# Mutations in a nanobody against a bacterial peptidyl-prolyl cis-trans isomerase

The target was a bacterial peptidyl-prolyl cis-trans isomerase.

Target sequence: MSVLYAAPPPALLAPAALHAQAPAVYGVEFTTTKGTFVVTVHRSWAPRGADRFYNLVRAGFYSGDEFFRVVKGFVVQFGISGYPAVSRAWQNATIKDDPVKASNTVGTITFADAGPSTRTTQVFINLGNNAANLDGQGFAPFGKVTSGMAVVQKLYGGYGEAVTQLQGEIATQGNAFLKKRFPRLDSVLRARVVRAH

Starting nanobody, numbered sequentially: QVQLVESGGGLVQPGGSLRLSCVDSRSILSIRIKNWYRQAPGKERELVAALYSPDLADYADSVKGRFTISRDNAKNTVYLQMRDLKPEDTAVYYCNLTRLEYDENAPWGQGTQVTVSS

The predicted pose of the binder on its target:
């Protein structure tokens, strides 16, 4: 059974309706092709990012997404939808920046962006201590991997940066493009909100 | 208009060396990922090197061990030191500065031609 053989969840086609405030602390369990890891989110670190991430997870955004950029010692990046219609709906659904309160250390999770106030859906997990490089650039972590960091470290990285410049193709062609061109990429099978204890 | 200016290309014999430069007139070098791409005639543009931090870089397999990316933030300049050049390195070379999302709409510069022939 594949989460990407059906139409996308209808809520994902209407980003403006997905604006619930997140709990102060919550967990997200990621089931992936390499195993399970858990992120603990601290809303106080980055409220706008934490709220966006909460809404995306609850709506099923990350299910079927591929870990399209894995650079050893730097980051694992994901959060481009496998459904082109969802990508079109979210491409301009930006949120304002959060101030940086937590540092970009190993295992922290942060939204990616293309400049000020351009965060939408893409996130990355730090695989190394990137604080000196990223904190001053305004990348504000909203959480940290608290279980299964070894799973994150095993995600397939053999394509390096080969996929990075093709993000537009991912957005317009979805997972069919990735499966054809980059068949060894790992995927999120499911992401769900869990209690933070 | 032109935000990045590449230079340092030229004609070189196999086994030779060149150092490419990319000057960023916007003074955003220190806050971006620094990339070099190349495009040979009839081929797609390909990433050659990326610099994430002073001590973390990634390279295409075809250039590992021969090319080195570096930067000088005081001069707003990124470098690509190319050694042991081969005919297959012949291409126009472009630099690009990115954050963690790739911006397909960012304009490319004119690039700098590298030609490796005997």
């Amino acid at each position: 059974m594949s989460v990407l053989y059906a139409a996308p969840p209808p809520a994902l086609l209407a980003p403006a309706a997905l604006h619930a405030q997140a709990p102060a602390v919550y967990g997200v369990e990621f089931t992936t092709t390499k195993g399970t890891f858990v992120v603990t989110v601290h809303r106080s670190w980055a409220p706008r990012g934490a709220d966006r991430f909460y809404n995306l997870v609850r709506a099923g955004f990350y299910s079927g997404d591929e870990f399209f950029r894995v650079v050893k010692g730097f980051v694992v990046q994901f959060g481009i939808s496998g459904y082109p219609a969802v990508s079109r709906a979210w491409q301009n659904a930006t949120i304002k920046d959060d101030p940086v309160k937590a540092s970009n250390t190993v295992g922290t999770i942060t939204f990616a962006d293309a400049g000020p106030s351009t965060r939408t859906t893409q996130v990355f997990i730090n695989l190394g201590n990137n604080a000196a490089n990223l904190d001053g650039q305004g990348f504000a972590p909203f959480g940290k991997v608290t279980s299964g960091m070894a799973v994150v470290q095993k995600l397939y990285g053999g394509y390096g940066e080969a996929v990075t410049q093709l993000q537009g193709e991912i957005a317009t062609q979805g997972n069919a493009f990735l499966k054809k061109r980059f068949p060894r990429l790992d995927s999120v099978l499911r992401a769900r909100v869990v209690r933070a204890h | 208009q032109v935000q990045l200016v590449e230079s340092g290309g030229g004609l070189v014999q196999p086994g030779g060396s060149l150092r490419l430069s990319c000057v960023d007139s916007r003074s955003i070098l220190s806050i971006r990922i620094k990339n070099w791409y190349r495009q040979a005639p009839g081929k797609e543009r390909e990433l050659v090197a990326a610099l994430y931090s002073p001590d973390l870089a990634d390279y295409a397999d075809s250039v590992k061990g021969r090319f080195t990316i570096s930067r000088d933030n005081a001069k707003n300049t990124v470098y690509l030191q190319m050694r042991d050049l081969k005919p297959e390195d012949t291409a126009v070379y472009y630099c690009n500065l990115t954050r963690l999302e790739y911006d397909e709409n960012a304009p490319w510069g004119q690039g700098t031609q590298v030609t490796v022939s005997s």

All interfaces were computer models, and effects on binding were predicted from them rather than measured.

## Y52H and L100V

The first variant combined Y52H in CDR2 with L100V in CDR3. Y52 had lain against target V71, F74 and E161, hydrogen-bonding to the last, while L100 occupied the target's hydrophobic pocket of F74, A112, F124 and F139. The calculation disfavored the pair relative to the start and gave no reliable pose. Both smaller side chains may have left gaps.

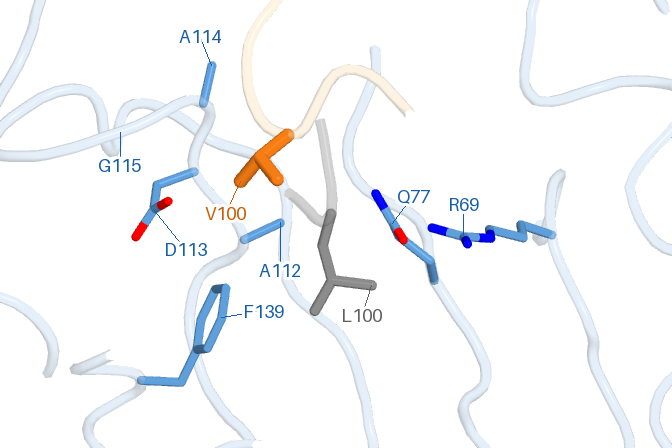
L100V laid onto the earlier pose, with the old side chain gray, the new one orange and target residues, including A112 and F139, blue. Throughout, dashed lines are the polar contacts of just the one model drawn; a bond that most other predictions lack is treated as absent in the text.

## Y52M and E101Y

Y52M removed the ring beside target F74, and E101Y replaced a CDR3 glutamate that touched target A112, D113, A114 and Q122. This variant was disfavored. Its placement was uncertain, leaving no contacts to explain the result, although methionine lacks the hydroxyl that tyrosine could offer target E161.

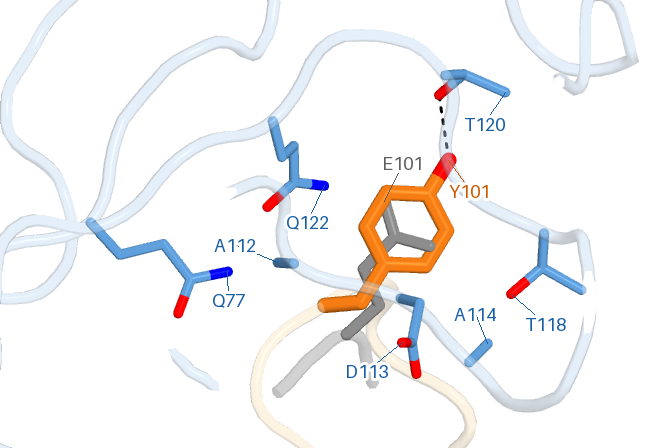
E101Y beside target A112, D113, A114 and Q122.

## Y52L and Y102S

Y52L, facing target V71 and F74, was paired with Y102S in CDR3, where tyrosine had rested on target Q165 and Q167. The calculation strongly disfavored the combination. No dependable pose emerged, perhaps because two aromatic contact surfaces disappeared together.

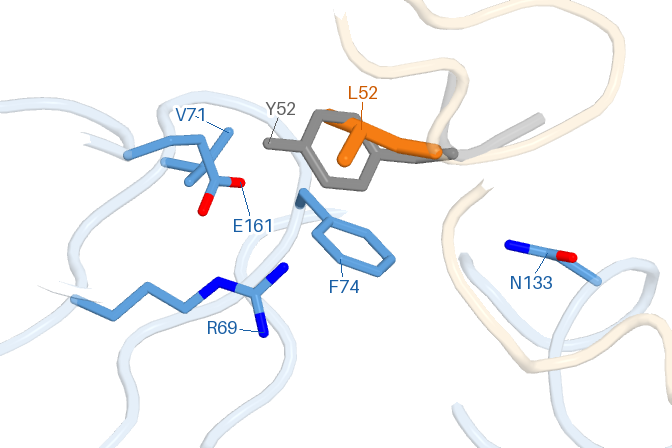
Y52L laid onto the earlier pose, near target V71, F74 and E161.

## R32Y and Y102F

R32Y replaced a CDR1 arginine that grazed target Q137, and Y102F removed the hydroxyl from the ring against target Q165 and Q167. The variant was favored and became the best design so far. Both new residues kept their predecessors' contacts, suggesting that the hydroxyl at 102 was dispensable. Binder I31 lost its backbone hydrogen bond to target Q137, and binder R99 its contact with target G115, so the contacts did not explain the gain.

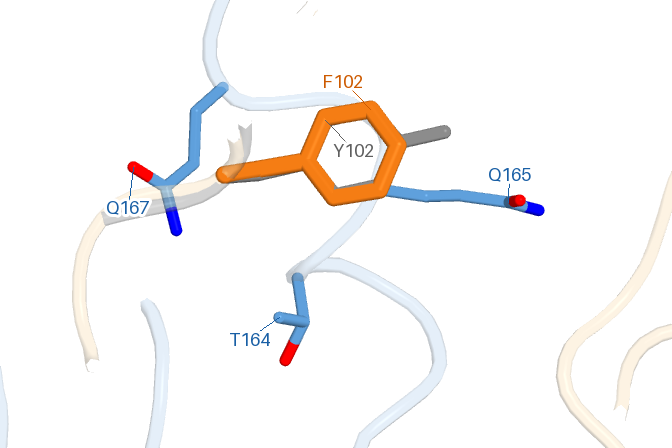
Y102F with target T164, Q165 and Q167.

## D58E and L100F

D58E lengthened a CDR2 residue in marginal contact with target G160 and E161, while L100F enlarged the leucine in the hydrophobic pocket. The calculation disfavored them. Binder E58 remained peripheral, whereas F100 extended its packing to target V75, Q77 and L134. The ring may have crowded the pocket, though this variant could not separate the two mutations.

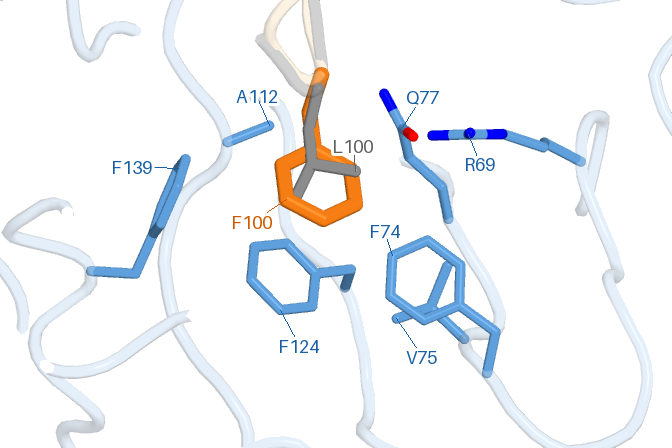
L100F among target F74, V75, A112, F124 and F139.

## I31L and R99Y

I31L altered a CDR1 residue lightly touching target Q137. R99Y replaced a CDR3 arginine that formed a salt bridge with target D113, lay against A114 and F139, and hydrogen-bonded to the Q137 backbone. The pair was strongly disfavored and could not be placed reliably. Loss of the charge pairing was a plausible cause.

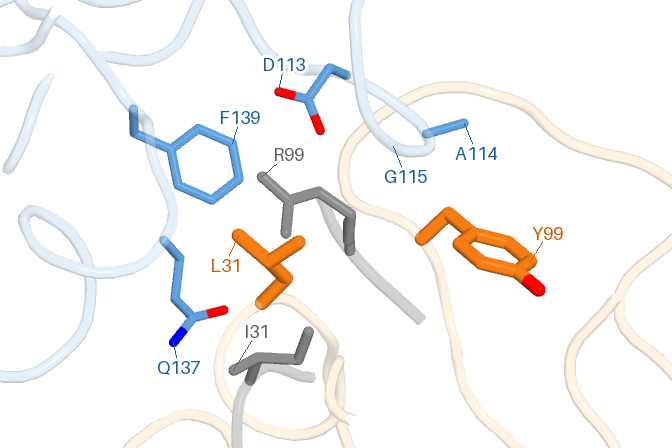
R99Y and I31L near target D113, Q137 and F139.

## E101K

E101K reversed the charge of the residue lying along target A112, D113, A114 and Q122. Favored by the calculation, it was carried forward. The lysine preserved the backbone-to-backbone hydrogen bond with target D113 and added hydrogen bonds to target T120 and the T118 backbone, while binder R99 regained contact with target G115. A long, positive donor probably suited these oxygen atoms better than an acid placed beside target D113.

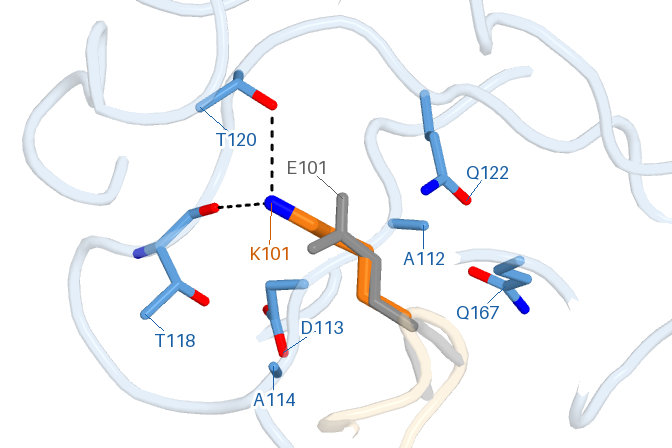
E101K with target D113, T118, T120 and Q122.

## K101E and N105D

K101E removed the lysine bonded to target T118 and T120, and N105D changed a CDR3 residue with no persistent target contact. The calculation disfavored this variant. Both threonine bonds vanished and binder D105 remained unengaged, so the reversal at 101, already tested in the opposite direction, was the likely cause.

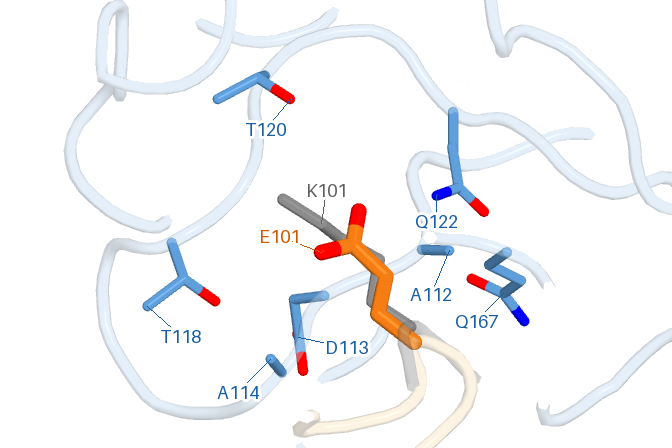
K101E beside target D113, T118 and T120.

## L100F

L100F alone replaced the leucine enclosed by target F74, A112, F124 and F139. It was disfavored. The ring touched more of the pocket, but the residue's backbone hydrogen bond to target R69 gave way to one with Q167, and binder R99 lost contact with target G115. The extra bulk probably shifted the loop at a cost that wider packing did not repay.

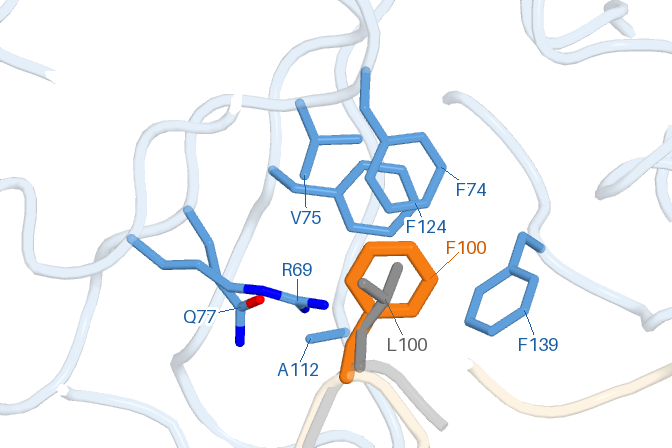
L100F with target R69, F74, Q77, F124 and F139.

## Y52R

Y52R put arginine in place of the tyrosine against target V71, F74 and E161. The calculation strongly disfavored this single mutation and found no trustworthy pose. Although target E161 offered an opposite charge, the neighboring hydrophobic surface apparently suited an aromatic ring much better than a flexible, charged chain.

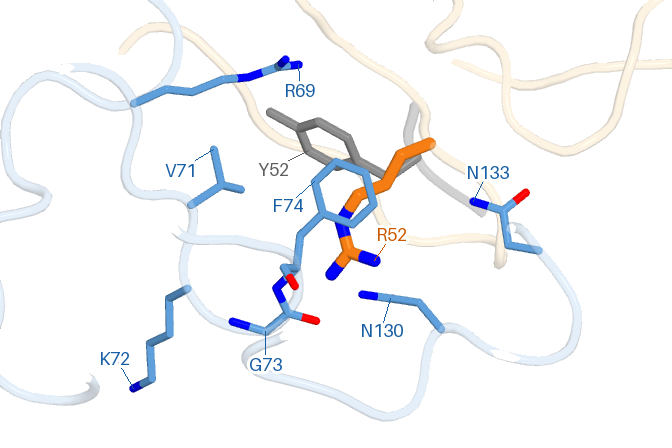
Y52R laid onto the earlier pose, near target V71, F74 and N133.

## K101T

K101T shortened the side chain that reached target T118 and T120. Threonine was disfavored. It retained the backbone pairing with target D113 and added another hydrogen bond to that backbone, but lost the contacts with target A112, T118 and T120. Reach and charge therefore seemed to matter beyond polarity alone.

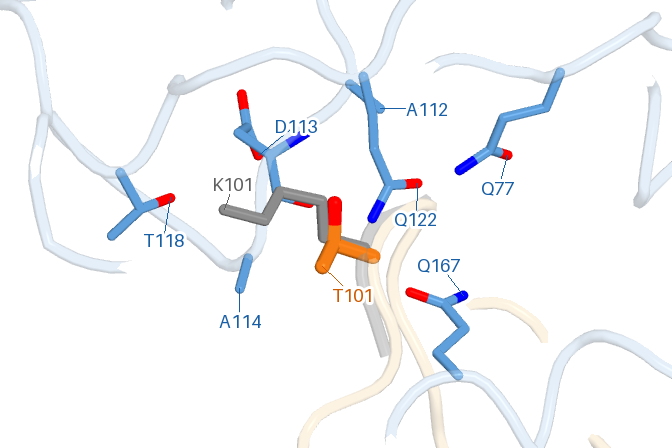
K101T near target A112, D113, A114 and T118.

## D58Q and R99E

D58Q neutralized the aspartate at the edge of target G160 and E161, while R99E reversed the charge paired with target D113. The calculation disfavored the result. Binder Q58 made only glancing contacts. E99 touched target A114 and bonded to the G115 backbone, but lacked the salt bridge and the contacts with target Q137 and F139. Repulsion from target D113 may have compounded those losses.

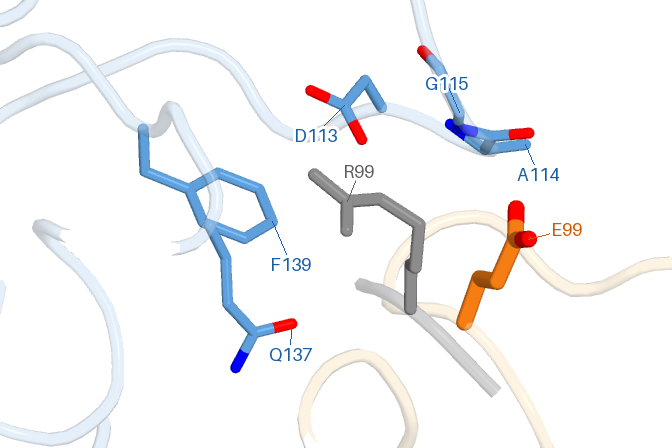
R99E with target D113, A114, G115 and F139.

## Y32S and Y52I

Y32S and Y52I replaced two tyrosines, the first brushing target Q137 and the second engaging target V71, F74, N133 and E161. This combination was strongly disfavored. S32 kept its faint contact, but I52 retained only target F74. Binder L100 also lost its bond to target R69, while binder D58 gained one to the target E161 backbone. The losses at 52 offered the likeliest explanation, suggesting that hydrophobicity alone was insufficient there.

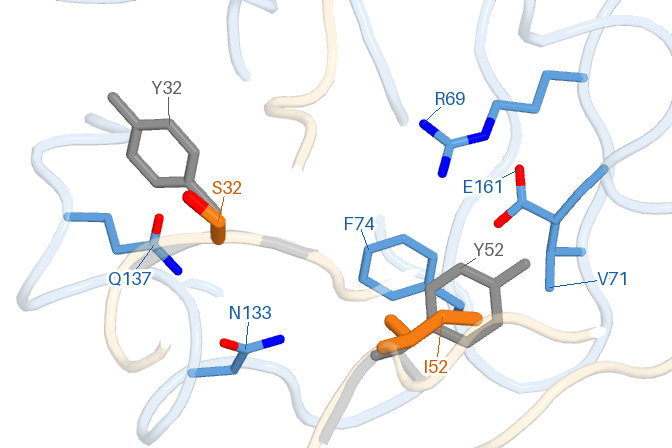
Y52I and Y32S with target V71, F74, Q137 and E161.

## S53T and R99I

S53T added a methyl group to a CDR2 serine just reaching target N133, and R99I removed the arginine paired with target D113. The calculation disfavored the pair. T53 stayed marginal, and I99 packed only against target A114. New hydrogen bonds from its backbone to target R69 and from binder N96 to target Q165 apparently failed to make up for the arginine's interactions.

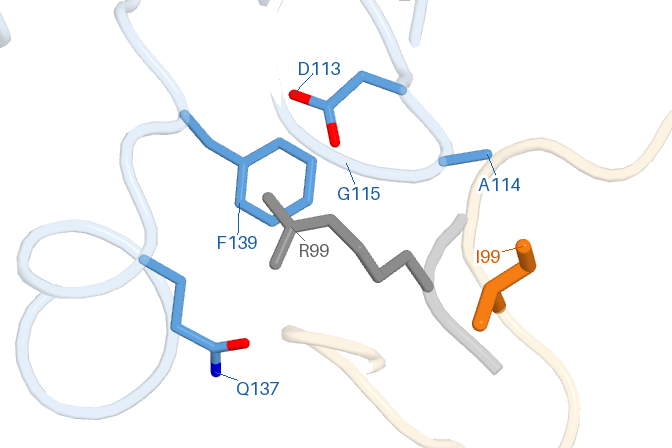
R99I beside target D113, A114 and F139.

## L100Q and F102H

L100Q introduced an amide where leucine filled the hydrophobic pocket, and F102H changed the ring resting on target Q165 and Q167. Strongly disfavored by the calculation, the variant had no well-defined pose. Burying a polar group among the target's phenylalanines was probably costly, although the histidine may also have contributed.

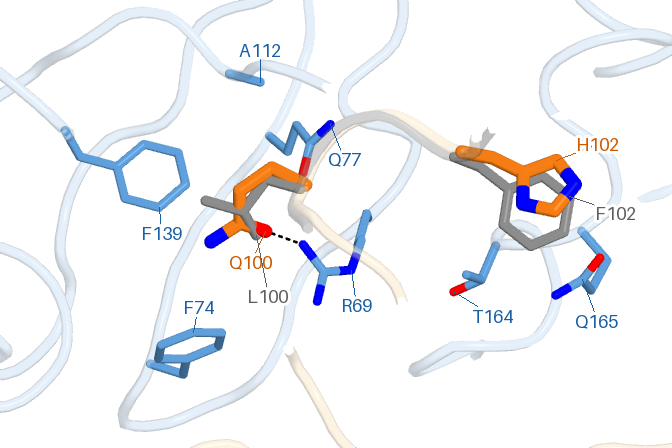
L100Q and F102H near target F74, A112, F139 and Q165.

## I31V and D58Y

I31V trimmed the isoleucine that now packed against target Q137 and bonded to it through its backbone. D58Y replaced the aspartate skirting target G160 and E161. The calculation strongly favored this variant, making it the best design so far. V31 kept the packing without the bond, Y58 settled against target G160 and E161, and binder S53 closed onto target N133. Exchanging an acid near a target glutamate for a broad ring plausibly helped, but neither mutation was tested alone.

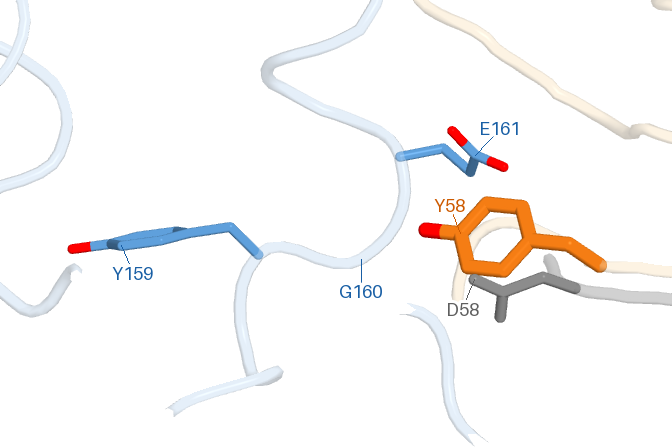
D58Y beside target Y159, G160 and E161.

## S30G and Y58L

S30G removed a CDR1 side chain in slight contact with target Q137, and Y58L replaced the ring covering target G160 and E161. The pair was disfavored. G30 made no lasting contact, and L58 held only target E161. Binder V31 regained its bond to target Q137, but S53 lost its packing on target N133 and L100 its bond to target Q167. Leucine may have covered the glycine less well than a flat ring, and G30 may have loosened CDR1.

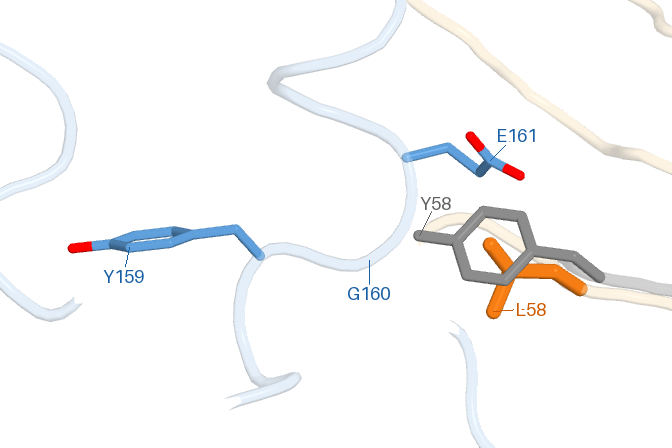
Y58L with target Y159, G160 and E161.

## R99K

R99K kept the positive charge of the arginine contacting target D113, A114, Q137 and F139. The calculation disfavored it. Lysine still lay against target A114 and F139 and hydrogen-bonded to Q137, but formed no salt bridge with D113. Binder L100 also lost its bond to target Q167. Arginine's reach and forked hydrogen-bonding group thus seemed important in addition to its charge.

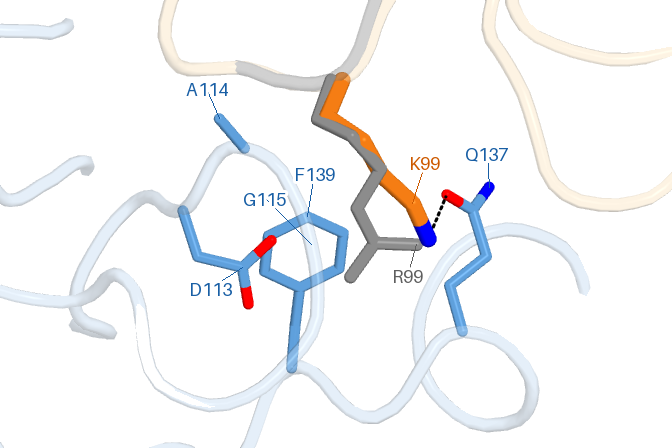
R99K among target D113, A114, Q137 and F139.

## The design with I31V, R32Y, D58Y, E101K and Y102F

The best design overall carried I31V, R32Y, D58Y, E101K and Y102F. The calculation strongly favored it over the start, and its interface was predicted with confidence.

Final sequence: QVQLVESGGGLVQPGGSLRLSCVDSRSILSVYIKNWYRQAPGKERELVAALYSPDLAYYADSVKGRFTISRDNAKNTVYLQMRDLKPEDTAVYYCNLTRLKFDENAPWGQGTQVTVSS

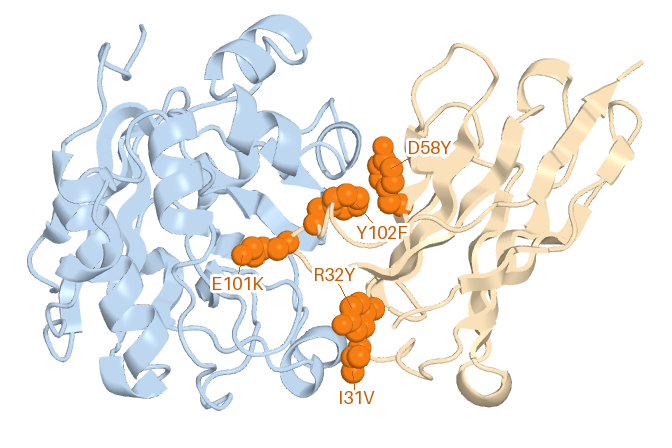
The final complex, with the target pale blue, the binder pale orange and side chains that differ from the start as orange spheres.

For this target, the predictions favored an interface built around binder residues 99 to 102. Arginine at 99 paired with target D113, leucine at 100 fitted the hydrophobic pocket, and lysine at 101 reached target T118 and T120. Phenylalanine at 102 lay against target Q165 and Q167. In CDR2, they favored tyrosine at 52 against target V71, F74 and E161, and tyrosine at 58 over target G160 and E161. Support for binder Y58 and F102, as for V31 and Y32, came only from paired mutations.

The predictions argued against replacing binder Y52, exchanging R99 even for lysine, enlarging L100 to phenylalanine, or placing an acidic or short residue at 101. Less directly, paired mutations also argued against a smaller or polar residue at 100 and against giving up the six-membered rings at 58 and 102.